Scientist: What is the target, and where does the binder sit?

Colleague: It is an HNH endonuclease domain protein, possibly just one domain of it. The site is a largely helical surface mixing positive and hydrophobic side chains, together with nearby loops and the C-terminal tail. Everything we say about structures and binding comes from computational predictions, not measurements.

Scientist: Here is the target sequence: MVRKTLNTSRWKRLRNYVMARDGYRCQESLRYGQSVPAEMVHHIYPVREYPELEFVAWNLVALSNYQHNKMHNRNTDEITKKGKEWQKRKKREFEKFYSTPPLKN

And here is the starting minibinder, 79 residues long: SVDAIVIALVRQYWAGEISQAETRARAERYIRPLPGFTDSVANEVFEILPGFEEAEDFVAFMRYALAHPKDDEDAAADQ

How do they meet?

Colleague: On binder helix 3, Glu44 and Glu47 form salt bridges with target Arg13 and Arg10, respectively. Binder Ile48, Phe52, Phe61 and Tyr64 cover the area around target Leu14, Tyr17 and Ala57. Each candidate is compared with the best design so far, which we call the template.

Scientist: What does p.Asp72Gly do in binder helix 5?

Colleague: Predicted binding is stronger, and this becomes the template. The aspartate only grazes target Lys12, whereas glycine makes a backbone hydrogen bond to target Ser9. Removing the side chain may let the backbone approach more closely.

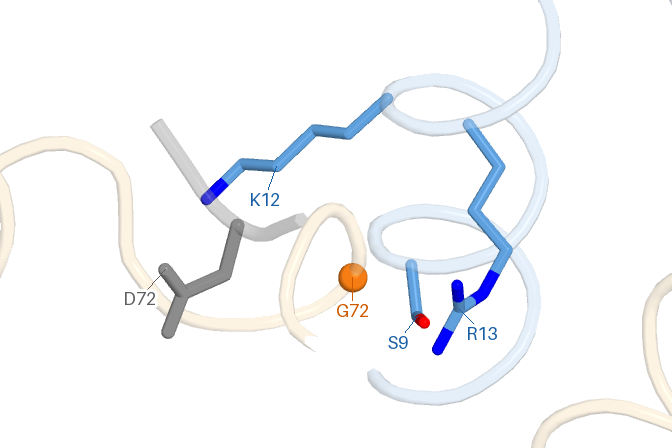
Binder p.Asp72Gly, with the old residue gray, the new one orange, and target Ser9, Lys12 and Arg13 blue. Here and below, any dashes link polar atoms that lie close in one sampled model; the text goes by what most predictions agree on, which may be fewer bonds.

Scientist: And p.Phe52Met, in the loop after helix 3?

Colleague: It is a far poorer predicted binder, so the template stays. Phenylalanine rests against target Tyr17 and Ala57, while with methionine the binder cannot be placed reliably. A flexible hydrophobic chain apparently cannot replace the broad, rigid ring.

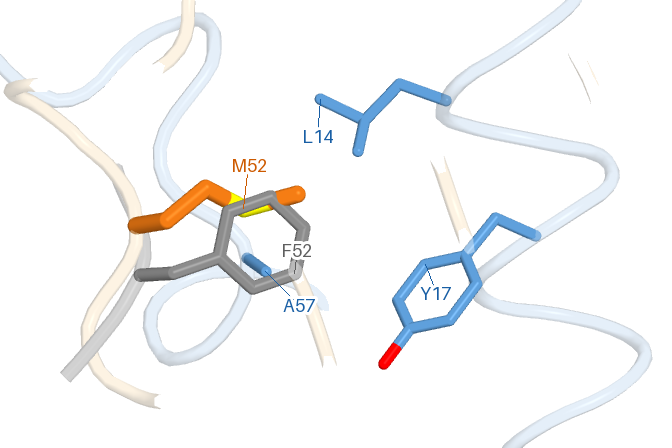
Binder p.Phe52Met beside target Leu14, Tyr17 and Ala57.

Scientist: Suppose we combine p.Ala21Thr, p.Glu44Ala, p.Phe52Ser and p.Phe61Leu?

Colleague: That is expected to reduce affinity greatly, and none is kept. No dependable complex emerges. Binder Ala21 only brushes target Asn105, but the other substitutions remove the carboxylate paired with target Arg13 and two rings lying against target Tyr17. Any of these losses could matter.

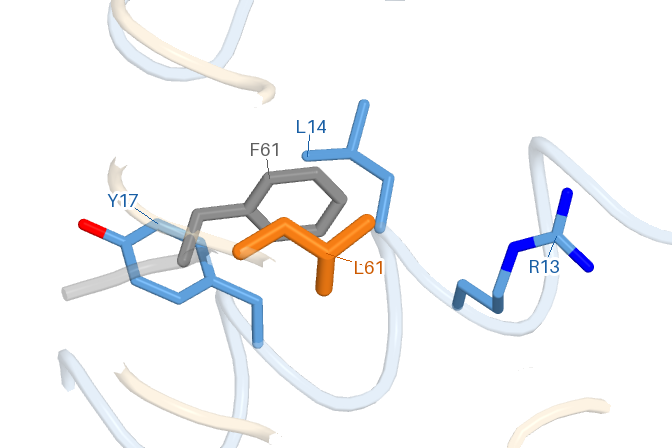
Binder p.Phe61Leu with target Arg13, Leu14 and Tyr17.

Scientist: How about p.Glu44Gln, p.Tyr64Arg, p.Asp71Thr and p.Asp74Val?

Colleague: Predicted binding is much weaker, with no trustworthy arrangement, so the template stands. There, binder Tyr64 and Asp71 hydrogen-bond to target Asn16, while binder Asp74 has no lasting partner. Neutralizing binder Glu44 and adding arginine probably suit this positive surface badly, though the effects cannot be separated.

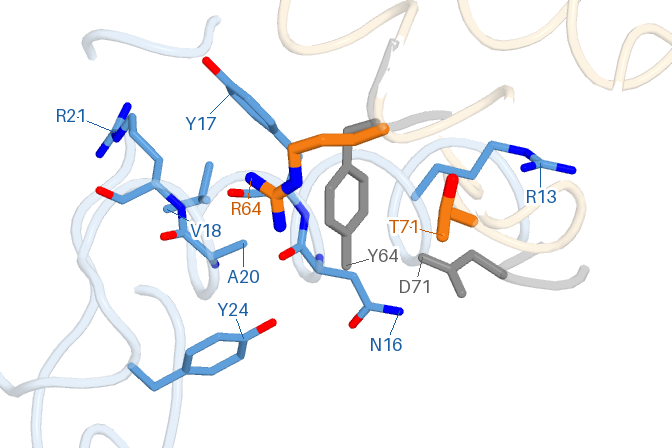
Binder p.Tyr64Arg and p.Asp71Thr, laid onto the template's pose, near target Asn16, Tyr17 and Ala20.

Scientist: What happens with p.Ala75Ile in helix 5?

Colleague: This candidate is a poorer predicted binder, and alanine stays. Alanine skims target Lys12, and the bulkier isoleucine finds no consistent contact. So small a difference does not really explain the result.

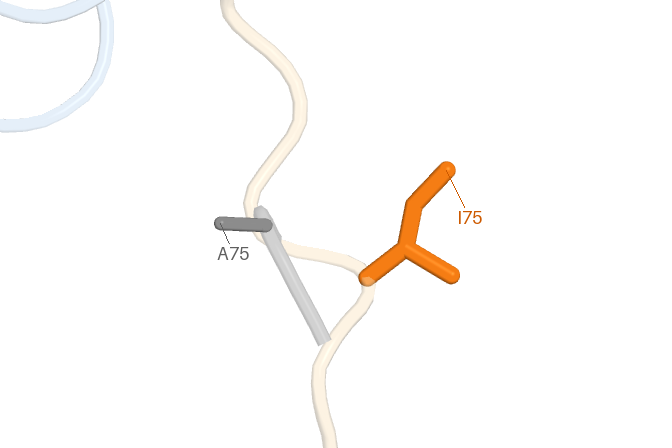
Binder p.Ala75Ile, with the old binder laid onto the new pose and no target residue near enough to draw.

Scientist: And p.Ile48Leu in helix 3?

Colleague: Predicted binding is much stronger, making this the template. Isoleucine lies against target Arg10, Leu14 and Phe55, and leucine retains Arg10 and Phe55. Elsewhere, binder Asp74 gains a salt bridge to target Lys12. Moving the side-chain branch away from the backbone may let the helix settle better, although the local contacts alone do not show why the gain is so large.

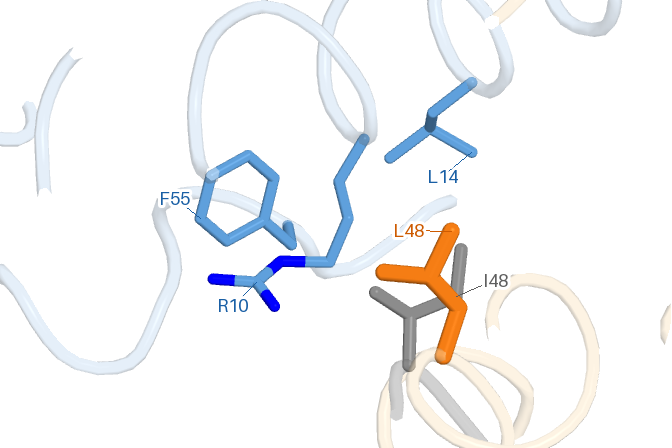
Binder p.Ile48Leu among target Arg10, Leu14 and Phe55.

Scientist: What of p.Tyr13Ser, p.Gly51Tyr, p.Phe61Ile and p.Asp71Gln together?

Colleague: They make a far poorer predicted binder, whose position is uncertain, and are dropped. In the template, binder Tyr13 hydrogen-bonds to the backbone of target Leu103, and binder Gly51 bonds backbone to backbone with target Ala57. A bulky tyrosine could obstruct that close approach, but the binder's Phe61 ring and its Asp71 link to target Asn16 are also at stake.

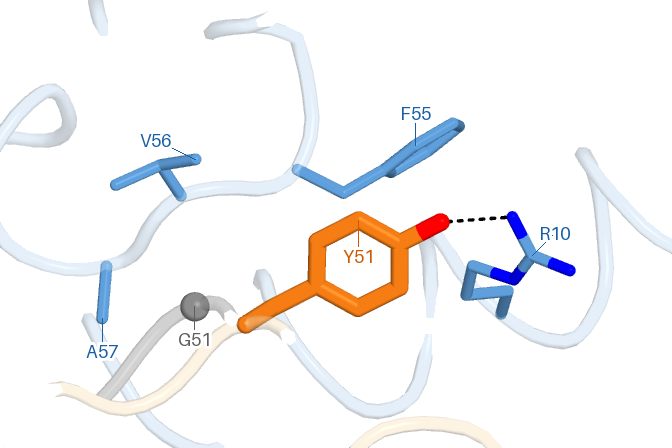
Binder p.Gly51Tyr near target Arg10, Phe55, Val56 and Ala57.

Scientist: And p.Phe52Val, p.Phe61Ser, p.Asp74Asn and p.Ala75Leu?

Colleague: These are expected to reduce affinity sharply, so the template is unchanged. No convincing complex forms. Both rings covering target Leu14 and Tyr17 disappear, as does the charge paired with target Lys12, while binder Ala75 has little contact to lose. Valine and serine are plausibly too small to cover the patch.

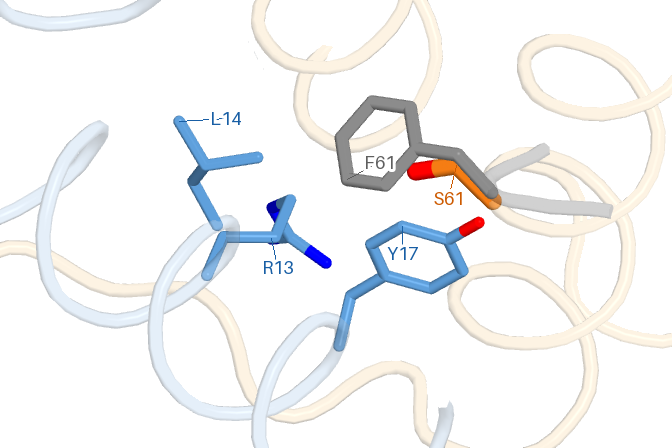
Binder p.Phe61Ser, laid onto the template's pose, with target Arg13, Leu14 and Tyr17.

Scientist: What does p.Phe61Pro do by itself?

Colleague: Predicted binding is far weaker, and phenylalanine stays. Its ring meets target Arg13, Leu14 and Tyr17, whereas the proline candidate has no reliable placement. Proline removes the ring and also lacks the backbone hydrogen a helix needs, so it may distort helix 4 too.

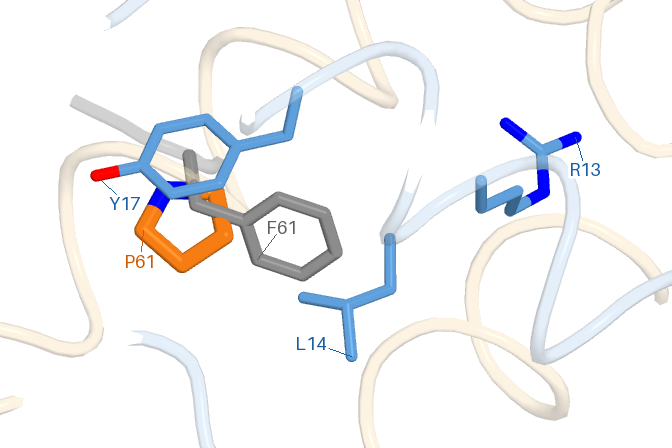
Binder p.Phe61Pro facing target Arg13, Leu14 and Tyr17.

Scientist: How do p.Asp57Gly, p.Phe61Ile, p.Asp71Glu and p.Ala77Ile fare?

Colleague: The candidate is a much poorer predicted binder and is set aside. Binder Ile61 still reaches target Leu14 and Tyr17, but no longer Arg13, and contacts at the other substituted positions are unchanged. Binder Ala60 and Ala65 gain contacts, while Asp74 stops resting against target Lys12. The missing ring is a reasonable suspect, but it is not isolated here.

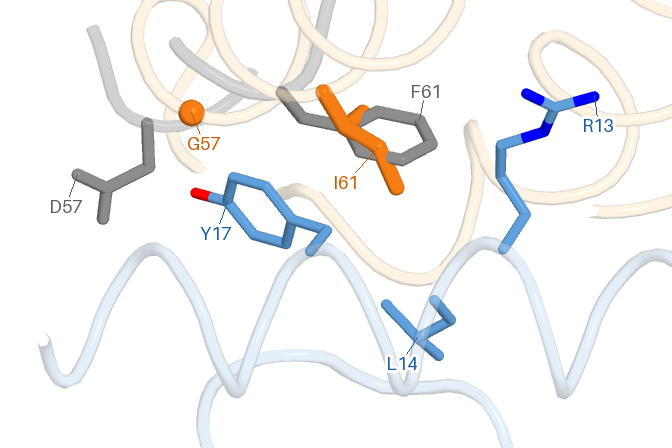
Binder p.Phe61Ile and p.Asp57Gly with target Arg13, Leu14 and Tyr17.

Scientist: Consider p.Gln20Tyr, p.Leu48Val, p.Ala65Trp and p.Asp71Leu.

Colleague: Predicted binding is much weaker, without a credible complex, and we keep the template. Valine may be too short to reach target Arg10 and Phe55, and leucine cannot reproduce aspartate's hydrogen bond to target Asn16. Large rings also replace binder Gln20 and Ala65, which only brush the target, so the cause is unresolved.

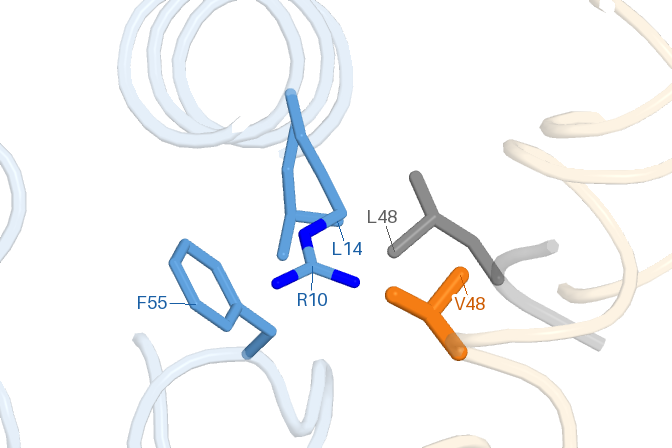
Binder p.Leu48Val beside target Arg10, Leu14 and Phe55.

Scientist: And p.Asp78Ser, late in helix 5?

Colleague: Predicted binding is about the same, so it is not adopted. Neither residue engages the target consistently. Binder Ala65 gains contact with target Arg13 and binder Asp74 loses its salt bridge to target Lys12, suggesting that this bridge is dispensable.

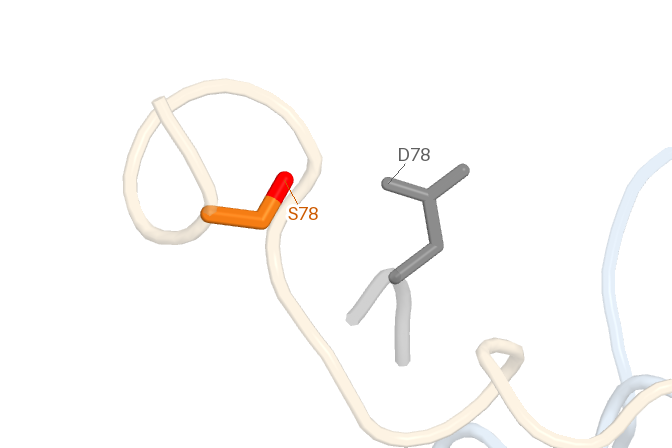
Binder p.Asp78Ser, with the old binder laid onto the new pose and no target residue within drawing range.

Scientist: What about p.Pro69Asp, in the loop before helix 5?

Colleague: It is expected to reduce affinity, and proline is retained. Proline's backbone hydrogen bond to target Arg13 gives way to a glancing contact. Binder Asp71 and Gly72 also lose their bonds to target Asn16 and Ser9, although binder Lys70 and Asp71 form new ones. Proline's rigidity probably holds this loop in a useful shape.

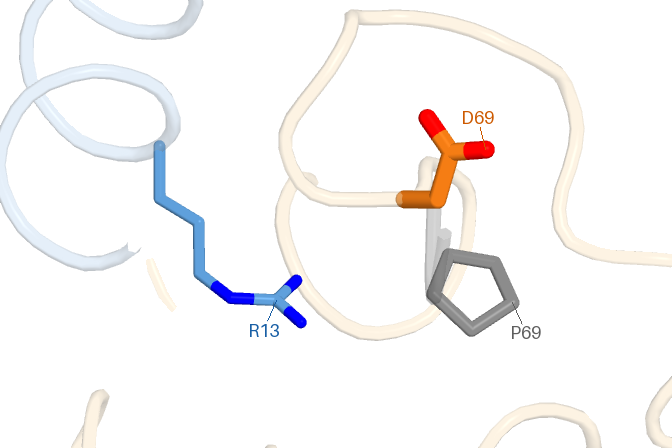
Binder p.Pro69Asp next to target Arg13.

Scientist: Then p.Ala65Trp, p.Asp71Tyr, p.Ala77Ser and p.Gln79Phe?

Colleague: That gives a far poorer predicted binder, which is not carried forward. Tryptophan leans on target Arg13, but binder Phe61 loses its own contact there, perhaps through crowding. Tyrosine gives up the hydrogen bond to target Asn16, and binder Gly72 and Asp74 lose contacts too. Binder positions 77 and 79 remain unengaged.

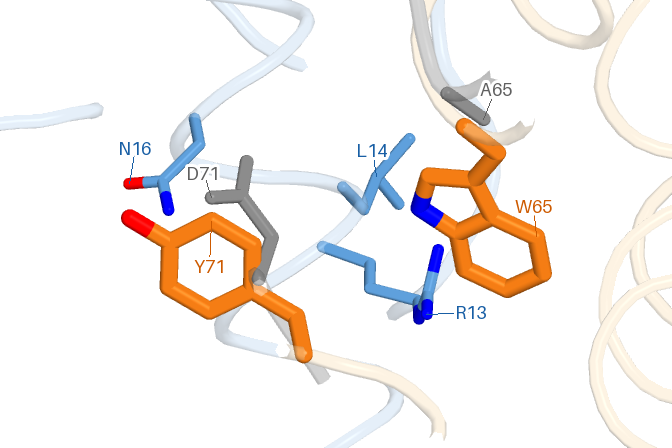
Binder p.Asp71Tyr and p.Ala65Trp with target Arg13, Leu14 and Asn16.

Scientist: How does p.Val41Arg in helix 3 compare?

Colleague: Predicted binding is far weaker, so valine stays. Valine sits at the edge of target Arg13, whereas arginine presses a like charge against it. Repulsion may explain why binder Phe61 and His68 both lose their hold on that residue.

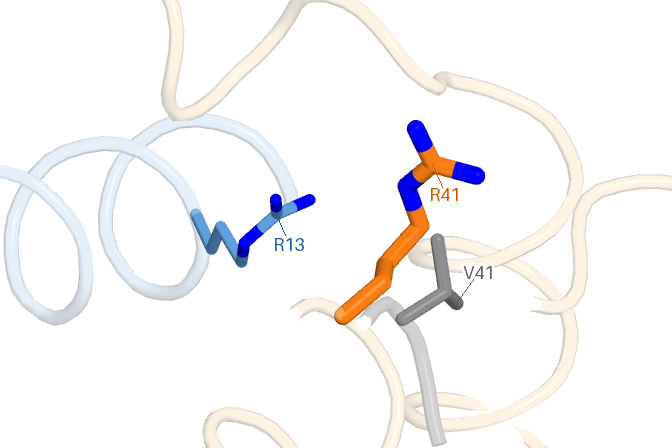
Binder p.Val41Arg beside target Arg13.

Scientist: And p.Trp14Arg in helix 1?

Colleague: This is a better predicted binder and becomes the template. Tryptophan has no persistent target contact, but arginine lies against target Leu103, and binder Gln20 gains a hydrogen bond between its backbone and that of target Lys104. Arginine's long hydrocarbon stem may help position the target's tail.

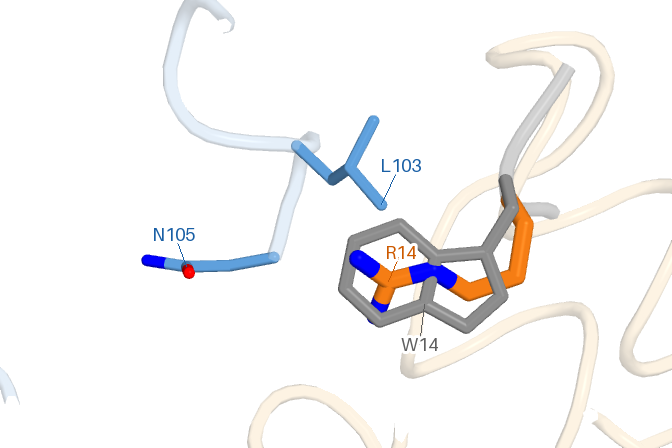
Binder p.Trp14Arg near target Leu103 and Asn105.

Scientist: What does p.Gln79Arg do at the binder's C-terminus?

Colleague: Predicted binding is weaker, and glutamine is kept. Its faint contacts with target Lys4 and Thr8 vanish, and binder Gln20 and Ala21 lose their backbone bonds to target Lys104 and Asn105. Positive charge may be unwelcome near target Lys4, but that does not explain the changes at the tail.

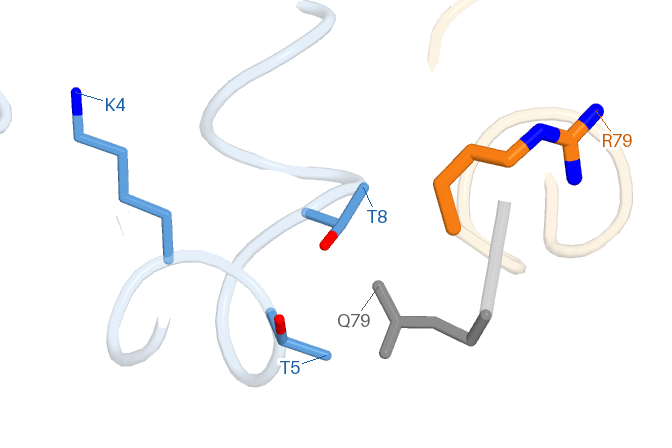
Binder p.Gln79Arg with target Lys4, Thr5 and Thr8.

Scientist: How about p.Gln12Arg, p.Glu44Asp, p.Glu54Arg and p.Tyr64His?

Colleague: Together they are expected to enhance affinity, and all enter the template. Binder Asp44 preserves the hydrogen bond to target Ser9 and the salt bridge to Arg13, adding contact with target Arg10. Binder His64 stays against target Asn16 and Tyr17, without tyrosine's hydrogen bond or its reach to target Ala20. Binder positions 12 and 54 have no regular partner before or after. Hydrogen bonds appear from binder Ser40 and Asp74, while those from His68 and Gly72 go. The shorter acid may draw helix 3 closer, but no single substitution can take the credit.

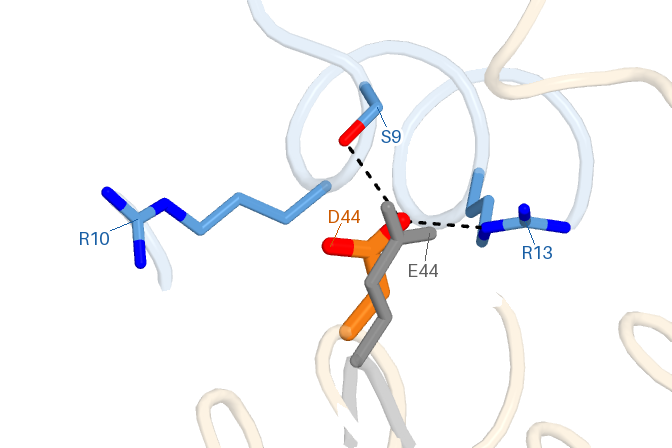
Binder p.Glu44Asp among target Ser9, Arg10 and Arg13.

Scientist: Which design ranks highest overall?

Colleague: That last candidate, a far better predicted binder than the start, with a confidently modelled interface. It carries p.Gln12Arg, p.Trp14Arg, p.Glu44Asp, p.Ile48Leu, p.Glu54Arg, p.Tyr64His and p.Asp72Gly.

Its sequence is: SVDAIVIALVRRYRAGEISQAETRARAERYIRPLPGFTDSVANDVFELLPGFERAEDFVAFMRHALAHPKDGEDAAADQ

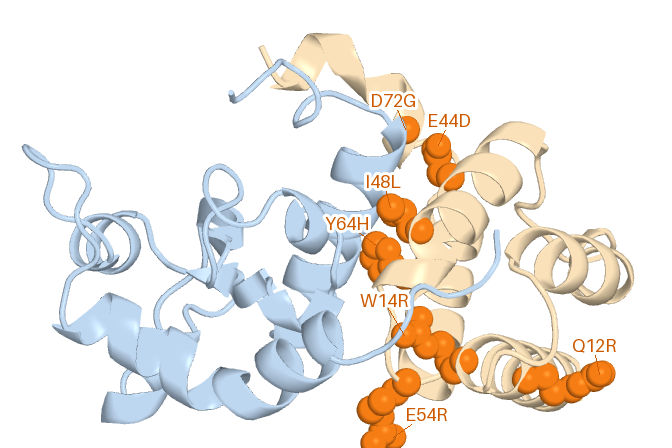
The whole final complex, with the target pale blue, the binder pale orange, and side chains that differ from the start as orange spheres.

Scientist: So what does this target want from a binder?

Colleague: The predictions favor a hydrophobic center, with binder Leu48, Phe52 and Phe61 covering target Leu14, Tyr17 and Phe55, and little Gly51 bonding to the backbone of target Ala57. Around it, they favor acids at binder positions 44 and 47 for target Arg13 and Arg10, and a ring at 64 and aspartate at 71 beside target Asn16, though those preferences are not tested singly. Binder Pro69 and Gly72 appear to help shape the backbone, and binder Arg14 reaches the target's tail.

They disfavor replacing either central phenylalanine and placing positive charge at binder position 41, next to target Arg13. Extra bulk at binder position 75 and arginine at 79 also fare poorly, for less clear reasons.